Substitutions in a minibinder against a phage head morphogenesis protein

The target is a phage head morphogenesis domain-containing protein from Pseudomonadota.

Target sequence: MLTFIQRLFGKASSKEKLGQCKALDYYLLRELEKSELIRKDQIDVVIQHLNDEISLNKTGNKLTTEEKKELGINPRLQITYELLAVLNENGRAQHDPKSVLSSIAMKANFARSHDEMNQNYRSMGLKQFEVVGCKDDRDCAWCKSMDGKKLSVSQSINDLIEENCNCDRHCRLVTVAVLT

Starting binder sequence: GFKKILEIQHGFAKKLKELQKKYLKGEISEEDLIKLARKAVKENDKELEELEKKDDKKKKKKKKK

Predicted starting complex, target first:
Amino acid sequence: MLTFIQRLFGKASSKEKLGQCKALDYYLLRELEKSELIRKDQIDVVIQHLNDEISLNKTGNKLTTEEKKELGINPRLQITYELLAVLNENGRAQHDPKSVLSSIAMKANFARSHDEMNQNYRSMGLKQFEVVGCKDDRDCAWCKSMDGKKLSVSQSINDLIEENCNCDRHCRLVTVAVLT
Amino acid sequence: GFKKILEIQHGFAKKLKELQKKYLKGEISEEDLIKLARKAVKENDKELEELEKKDDKKKKKKKKK
């Protein structure tokens, strides 16, 4: 029998691991591990930044206009050495290095939202959901092909996005309920 | 910055849930649900872009001083 305190703390943790929607940190860590733009030994520092414990955008020394031009970085941006230090060679070569971290945040939040929506569909007893794309030039070919498709609630849209989506910053697909 | 991104995306997720509730109650059609969901995604996309632009302009103003 769990004590009252164990029930409060243990149930919250157990529910997260037993299929309840996971905390944002889970999705952030997963995106950081997958990223080809972040130094893996700096993931903890990036998580501190994304949790607002430190600021890689504001704190420290900023690159000069000349340094940004040498690196191919948009010279209008304020870029710190501290931000570049968490990026690998590919991340530092980005025209907008700040977008590397914001893209991770957007991907993590969309992934969490997809899992939350799917859990909601299942709790309502729905069997399918429908994929909705933006139908514009910013959708990659795969995302355009997914618009209007109905999928079983047993399928993971997050897995499909991970395997197939080539959108620039993040996938903009969303899902909606299907009454059947 | 990051907290504001979370706020924008939280509001977006809430809007999608509310649209789906209206559909499930029969208050809007399936076609309206899809149209409004697509509109909400594009509005969320614009809000995130505007947030990034404001952050850069705000920092430039502070630096000019």
């Amino acid at each position: 029998m769990l004590t009252f305190i164990q029930r409060l703390f243990g149930k919250a943790s157990s529910k997260e691991k037993l299929g309840q929607c996971k905390a944002l940190d889970y999705y952030l860590l997963r995106e950081l591990e997958k990223s080809e733009l972040i130094r893996k030994d700096q993931i903890d520092v990036v998580i501190q930044h994304l949790n607002d414990e430190i600021s890689l955008n504001k704190t420290g020394n900023k690159l000069t206009t000349e340094e940004k031009k040498e690196l191919g970085i948009n010279p209008r941006l304020q870029i710190t050495y501290e931000l570049l230090a968490v990026l690998n060679e590919n991340g530092r070569a980005q025209h907008d290095p700040k977008s590397v971290l914001s893209s991770i945040a957007m991907k993590a939040n969309f992934a969490r939202s997809h899992d939350e929506m799917n859990q909601n569909y299942r709790s309502m007893g729905l069997k399918q959901f429908e994929v909705v794309g933006c139908k514009d030039d910013r959708d990659c070919a795969w995302c355009k092909s997914m618009d209007g498709k109905k999928l079983s609630v047993s399928q993971s849209i997050n897995d499909l996005i991970e395997e197939n989506c080539n959108c620039d910053r993040h996938c903009r697909l969303v899902t909606v309920a299907v009454l059947t | 910055g990051f907290k504001k991104i979370l706020e924008i995306q939280h509001g977006f997720a809430k809007k999608l849930k509310e649209l789906q509730k209206k559909y499930l109650k029969g208050e809007i059609s399936e076609e309206d649900l899809i149209k409004l969901a697509r509109k909400a995604v594009k509005e969320n996309d614009k809000e995130l872009e505007e947030l990034e632009k404001k952050d850069d302009k705000k920092k430039k103003k502070k630096k000019k001083k």

Every structure and binding outcome described here is a computed prediction, and none has been measured.

Design 1. F2R/Q9K/R38L/D56N is made on the starting binder, which serves as the reference until a design improves on it. Binder F2 packs on target L50 and A105, Q9 lies against target N109 and F110, and D56 pairs with target K98. Binder R38 rests on target V132, C134 and K135, hydrogen-bonds to the G133 backbone and forms a salt bridge with D147. Carrying these substitutions, the binder is predicted to be severely impaired in binding. No reliable bound structure emerges, so the new contacts are unknown and no single substitution can be blamed.

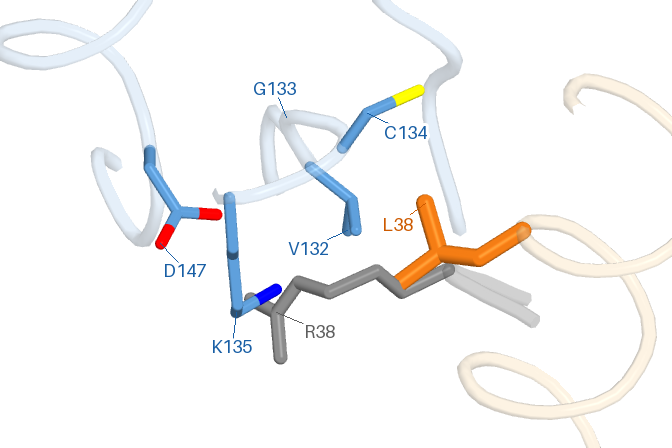
R38L beside target V132, G133, C134, K135 and D147, with the old side chain in gray, the new one in orange and target residues in blue. In every panel, a dashed line is a polar contact in that particular model; a bond that most other predictions lack is treated as absent in the text.

Design 2. In K3E/L24M/L33Y/K59A, the original binder residues touch target D52 (K3), M124 and L179 (L24), V176 (L33), and K58 and Q78 (K59). The set is expected to weaken binding greatly. M24 keeps the leucine's partners, Y33 adds a hydrogen bond to the target A177 backbone, and A59 retains only Q78. Binder E3 now places a negative charge near target D52, and binder Q20 loses its hydrogen bond to target Y121. Either may contribute to the decline.

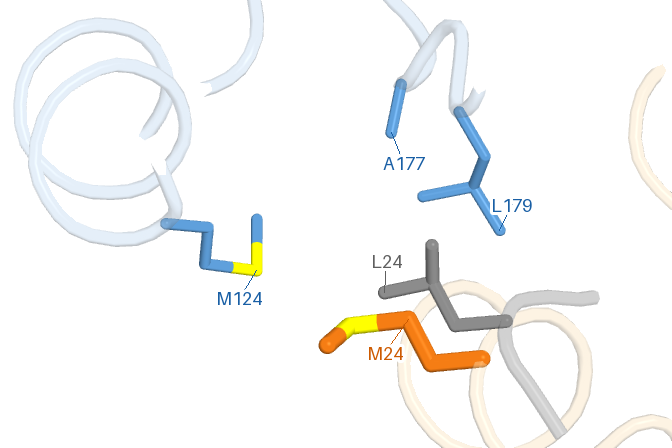
L24M with target M124, A177 and L179.

Design 3. F12E/K17R/Y23Q/E52T alters binder F12, which packs on target F110 and V174, K17 on target M117, Y23 on target L179, and E52, which bonds to target S102 and R169. Owing to these changes, the modelled complex weakens sharply. R17 gains a salt bridge to target E116 and Q23 still meets L179, but E12 and T52 make only glancing contact. Trading an aromatic ring for a carboxylate beside a hydrophobic patch is a plausible cost, although it is not tested alone.

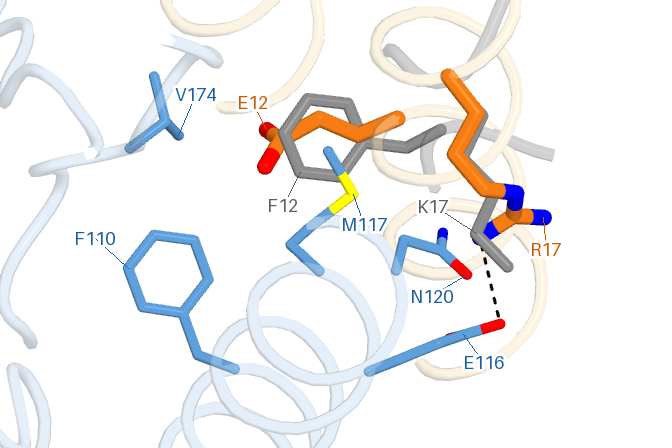
K17R and F12E with target F110, E116, M117 and V174.

Design 4. R38Y alone replaces the binder arginine that lies along target V132 to K135 and pairs with D147. Predicted binding strength for this variant is far lower than for the reference. The binder no longer settles into a credible position on the target. Arginine combines a flexible stem with a charged, hydrogen-bonding tip, and tyrosine probably cannot serve both the G133 backbone and D147. Losing this arginine could also suffice to explain design 1.

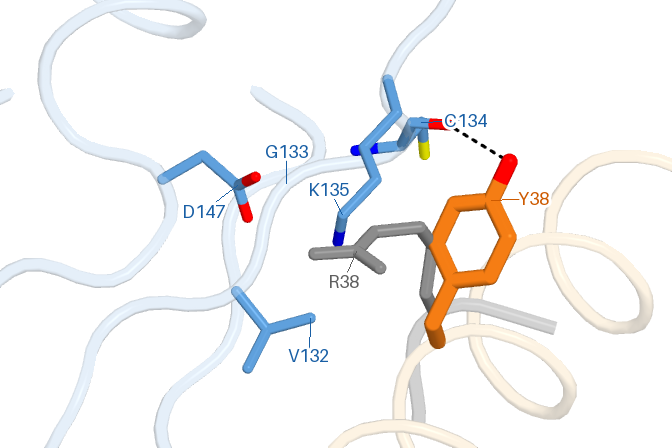
R38Y with target V132, G133, C134, K135 and D147.

Design 5. Y23E/A37R/N44T/E49N changes binder Y23, which rests on target L179, A37 and N44, which graze target V176 and F110 respectively, and E49, which pairs with target R138. In this variant, the computed interaction with the target is much weakened. R37 presses on V176, E23 and T44 have no lasting partner, and N49 gives up the salt bridge. The binder shifts, losing contact with target L24, L50 and V174. A long arginine in the space of an alanine may displace it, though the other substitutions could share responsibility.

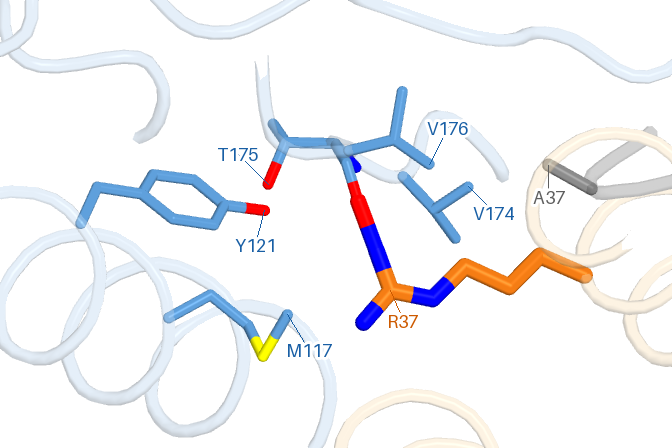
A37R with target M117, Y121, V174, T175 and V176.

Design 6. L48E puts an acid in place of the binder leucine that packs on target M106. In summary, the prediction is a neutral change, and the reference is kept. E48 still lies against M106 and adds a hydrogen bond to target H170, while binder I5 also reaches M106. The glutamate stem apparently supplies enough packing while its tip finds a polar partner.

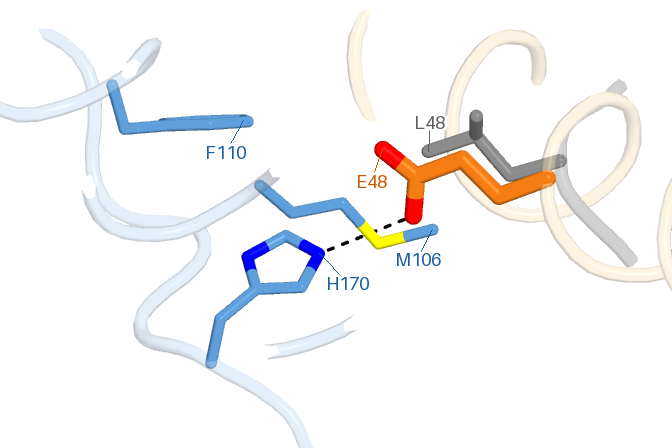
L48E with target M106, F110 and H170.

Design 7. Y23K replaces the binder tyrosine that sits against target L179. Carrying Y23K, the binder is predicted to bind less well than the reference. K23 still touches L179, so the pairing itself does not explain the loss. A thin, flexible lysine probably covers the leucine less effectively than a tyrosine ring does.

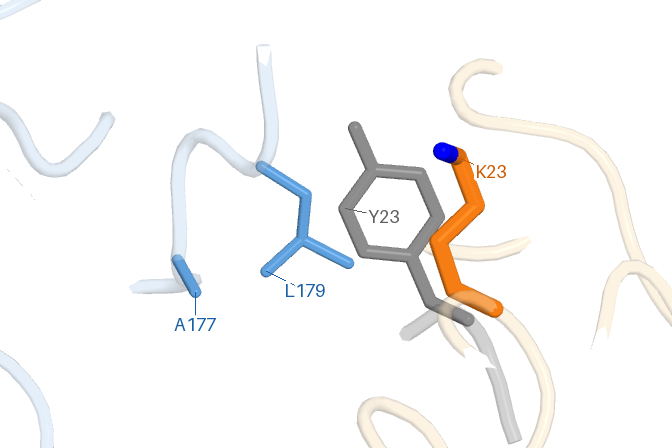
Y23K with target A177 and L179.

Design 8. K59R exchanges one basic residue for another where the binder touches target K58 and Q78 and lies near the like charge of K98. K59R is expected to leave binding about as is, and it is not adopted. R59 holds no consistent contact with the target, while binder Y23 gains one with target A177. The lysine's contacts therefore seem to contribute little.

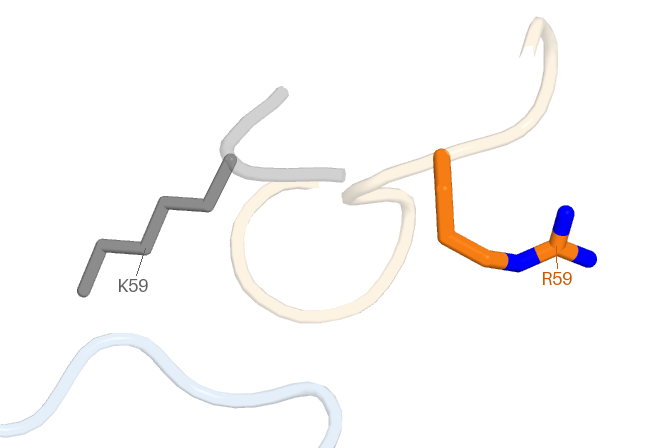
K59R, with the old binder laid onto the new pose and no target residue close enough to be drawn.

Design 9. I34M changes the binder isoleucine that packs on target V132. Owing to I34M, the predicted complex weakens greatly. M34 touches both V132 and E130 of the target, and binder A37 and Y23 gain contacts. However, binder R38 loses its packing on V132, and binder V41 no longer meets target R172. The compact, β-branched isoleucine may seat the second helix in a way that a longer side chain disturbs.

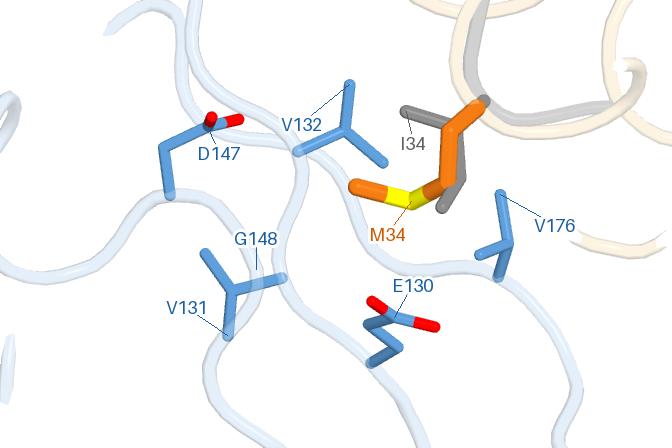
I34M with target E130, V131, V132, D147 and V176.

Design 10. E30H replaces a binder glutamate lying near the like charge of target E130. Computed binding strength for this variant seems level with the reference, which is retained. H30 hydrogen-bonds to E130. Turning an apparent repulsion into a hydrogen bond brings no clear benefit, perhaps because water already screens these charges.

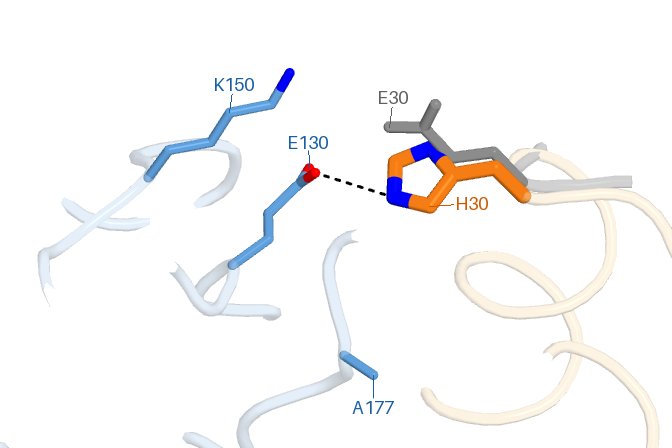
E30H with target E130, K150 and A177.

Design 11. K17E/Y23F/I34L/L48F alters the binder residues that pack on target M117, L179, V132 and M106, respectively. In this variant, the modelled interaction is weakened. F23 and F48 keep their partners, but E17 has no regular contact, and L34 touches target E130 in place of V132. The lost packing on V132 would fit the preference for isoleucine suggested by design 9, though the four effects cannot be separated.

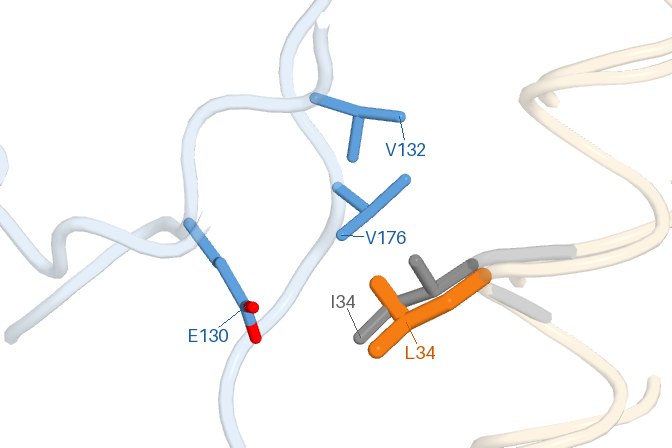
I34L with target E130, V132 and V176.

Design 12. L33F/R38F/E49D/E52R changes binder L33, which rests on target V176, and R38, which spans target V132 to K135 and reaches D147. It also changes binder E49 and E52, the salt-bridge partners of target R138 and R169. The predicted result is a major setback. No dependable complex is obtained, as in both earlier designs lacking R38. That loss may be enough, although an arginine at binder position 52 could also repel target R169.

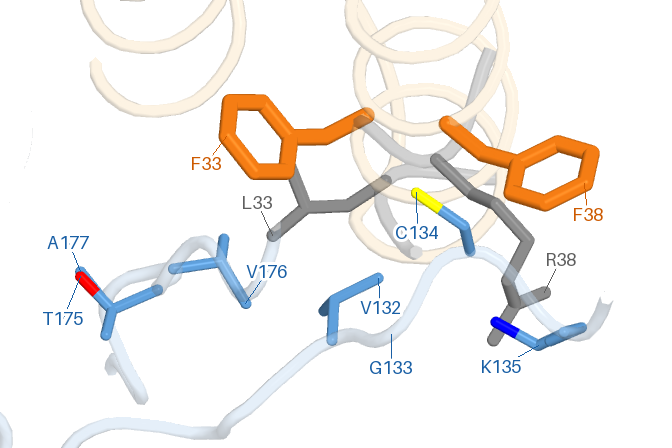
R38F and L33F with target V132, G133, C134, K135, V176 and A177.

Design 13. Q20N shortens a binder glutamine that packs on target M117 and V176 and hydrogen-bonds to Y121 and the backbone of T175 and A177. Carrying Q20N, the binder is predicted to be improved in binding, and it becomes the reference. N20 keeps the bonds to Y121 and A177 and now packs on A177. Binder Y23 and L24 also reach A177, and binder K17 meets target E116. The shorter amide may let the first helix settle closer while preserving polar pairing.

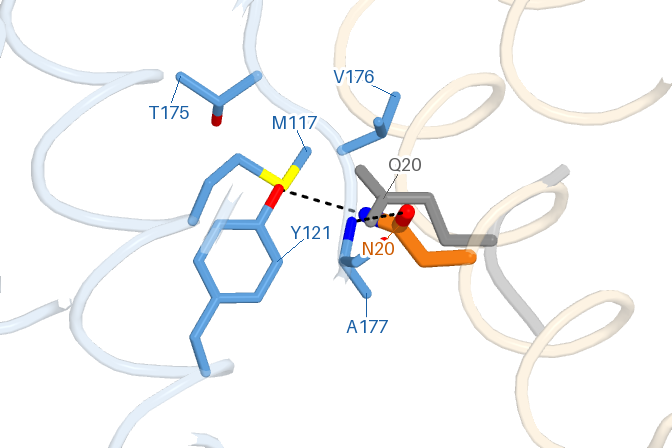
Q20N with target M117, Y121, T175, V176 and A177.

Design 14. L6N/Q9F/H10R/A13D is made on the Q20N binder. Binder L6 packs on target L24 and Q9 on target N109 and F110, while H10 has no stable partner and A13 brushes target S113. The set is expected to improve binding and is carried forward as the new reference. N6 hydrogen-bonds to target N109, F9 covers target M106, N109 and F110, and R10 remains unpaired. D13 forms a salt bridge with target R112, hydrogen-bonds to S113 and touches M117, despite the nearby negative charge of E116. Broader hydrophobic cover and new polar pairs probably both help, but no substitution is isolated.

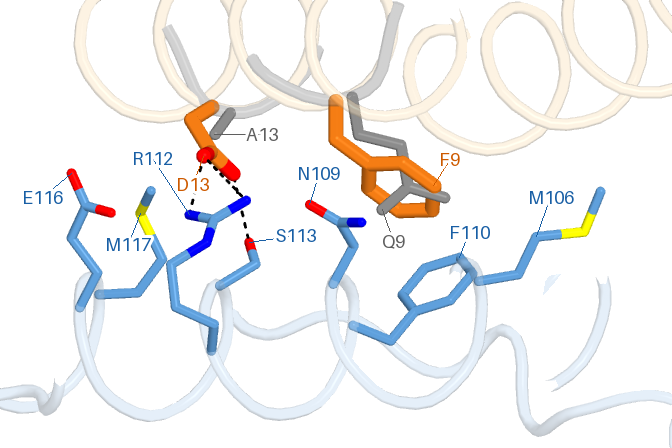
Q9F and A13D with target M106, N109, F110, R112, S113, E116 and M117.

Design 15. I5Q replaces a binder isoleucine that only skims target A105 and N109 in the current reference. With I5Q, the modelled complex stays about as stable as before, and the substitution is not kept. Q5 hydrogen-bonds to the target M106 backbone. The new bond may simply repay the cost of stripping water from the amide.

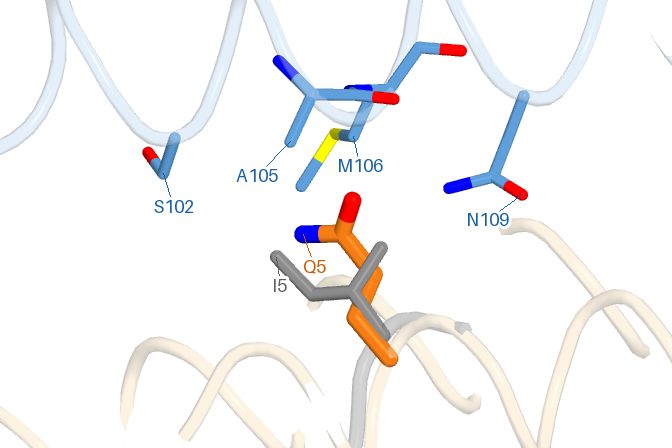
I5Q with target S102, A105, M106 and N109.

Design 16. D13Y/L16Y/D45A/L48F changes binder D13, bonded to target R112 and S113, L16 on target M117, D45, paired with target R138 and R172, and L48 on target M106. Predicted binding strength seems level with the reference, which stays in place. Y13 packs on target S113 and M117 and hydrogen-bonds to E116, while Y16 packs on target M117, V174 and T175 and hydrogen-bonds to T175. F48 keeps M106, and A45 scarcely reaches R172. The tyrosines' new contacts may offset the lost salt bridges.

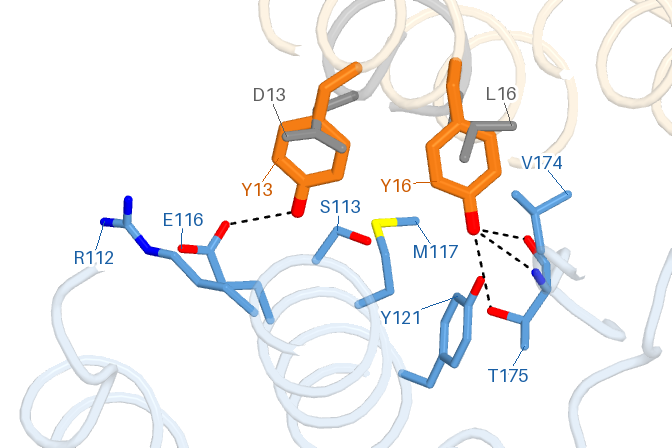
D13Y and L16Y with target R112, S113, E116, M117, V174 and T175.

The best design overall by predicted binding is design 14, which carries L6N/Q9F/H10R/A13D/Q20N relative to the start.

Final binder sequence: GFKKINEIFRGFDKKLKELNKKYLKGEISEEDLIKLARKAVKENDKELEELEKKDDKKKKKKKKK

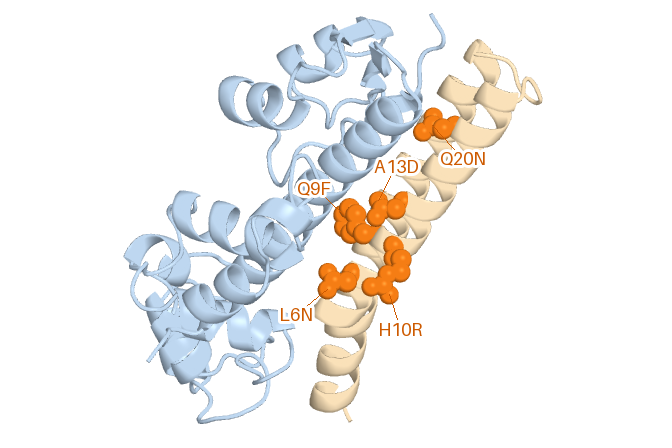
The whole final complex, with the target in pale blue, the binder in pale orange and side chains that differ from the start as orange spheres.

The predictions favor a binder whose second helix holds arginine at position 38, against the target G133 backbone and D147, and isoleucine at 34, against target V132. On the first helix they favor a short amide at 20, facing the target A177 backbone, and tyrosine over lysine at 23, beside target L179. They also favor the group of N6, F9, R10 and D13, in which the phenylalanine covers target M106 and F110 and the asparagine and aspartate pair with target N109, R112 and S113.

Hydrophobic binder residues F2, F12, L24, L33 and V41 and the acids facing target R138, R169 and R172 complete the modelled interface, though none is tested alone and D45 can be lost alongside other changes. Binder positions 5, 30, 48 and 59 tolerate the single substitutions tried, and an extra hydrogen bond at the first three brings no predicted gain. The predictions argue most clearly against replacing R38 or lengthening I34 to methionine, and more tentatively against an acid at binder position 3 or 12 or a bulky residue at 37.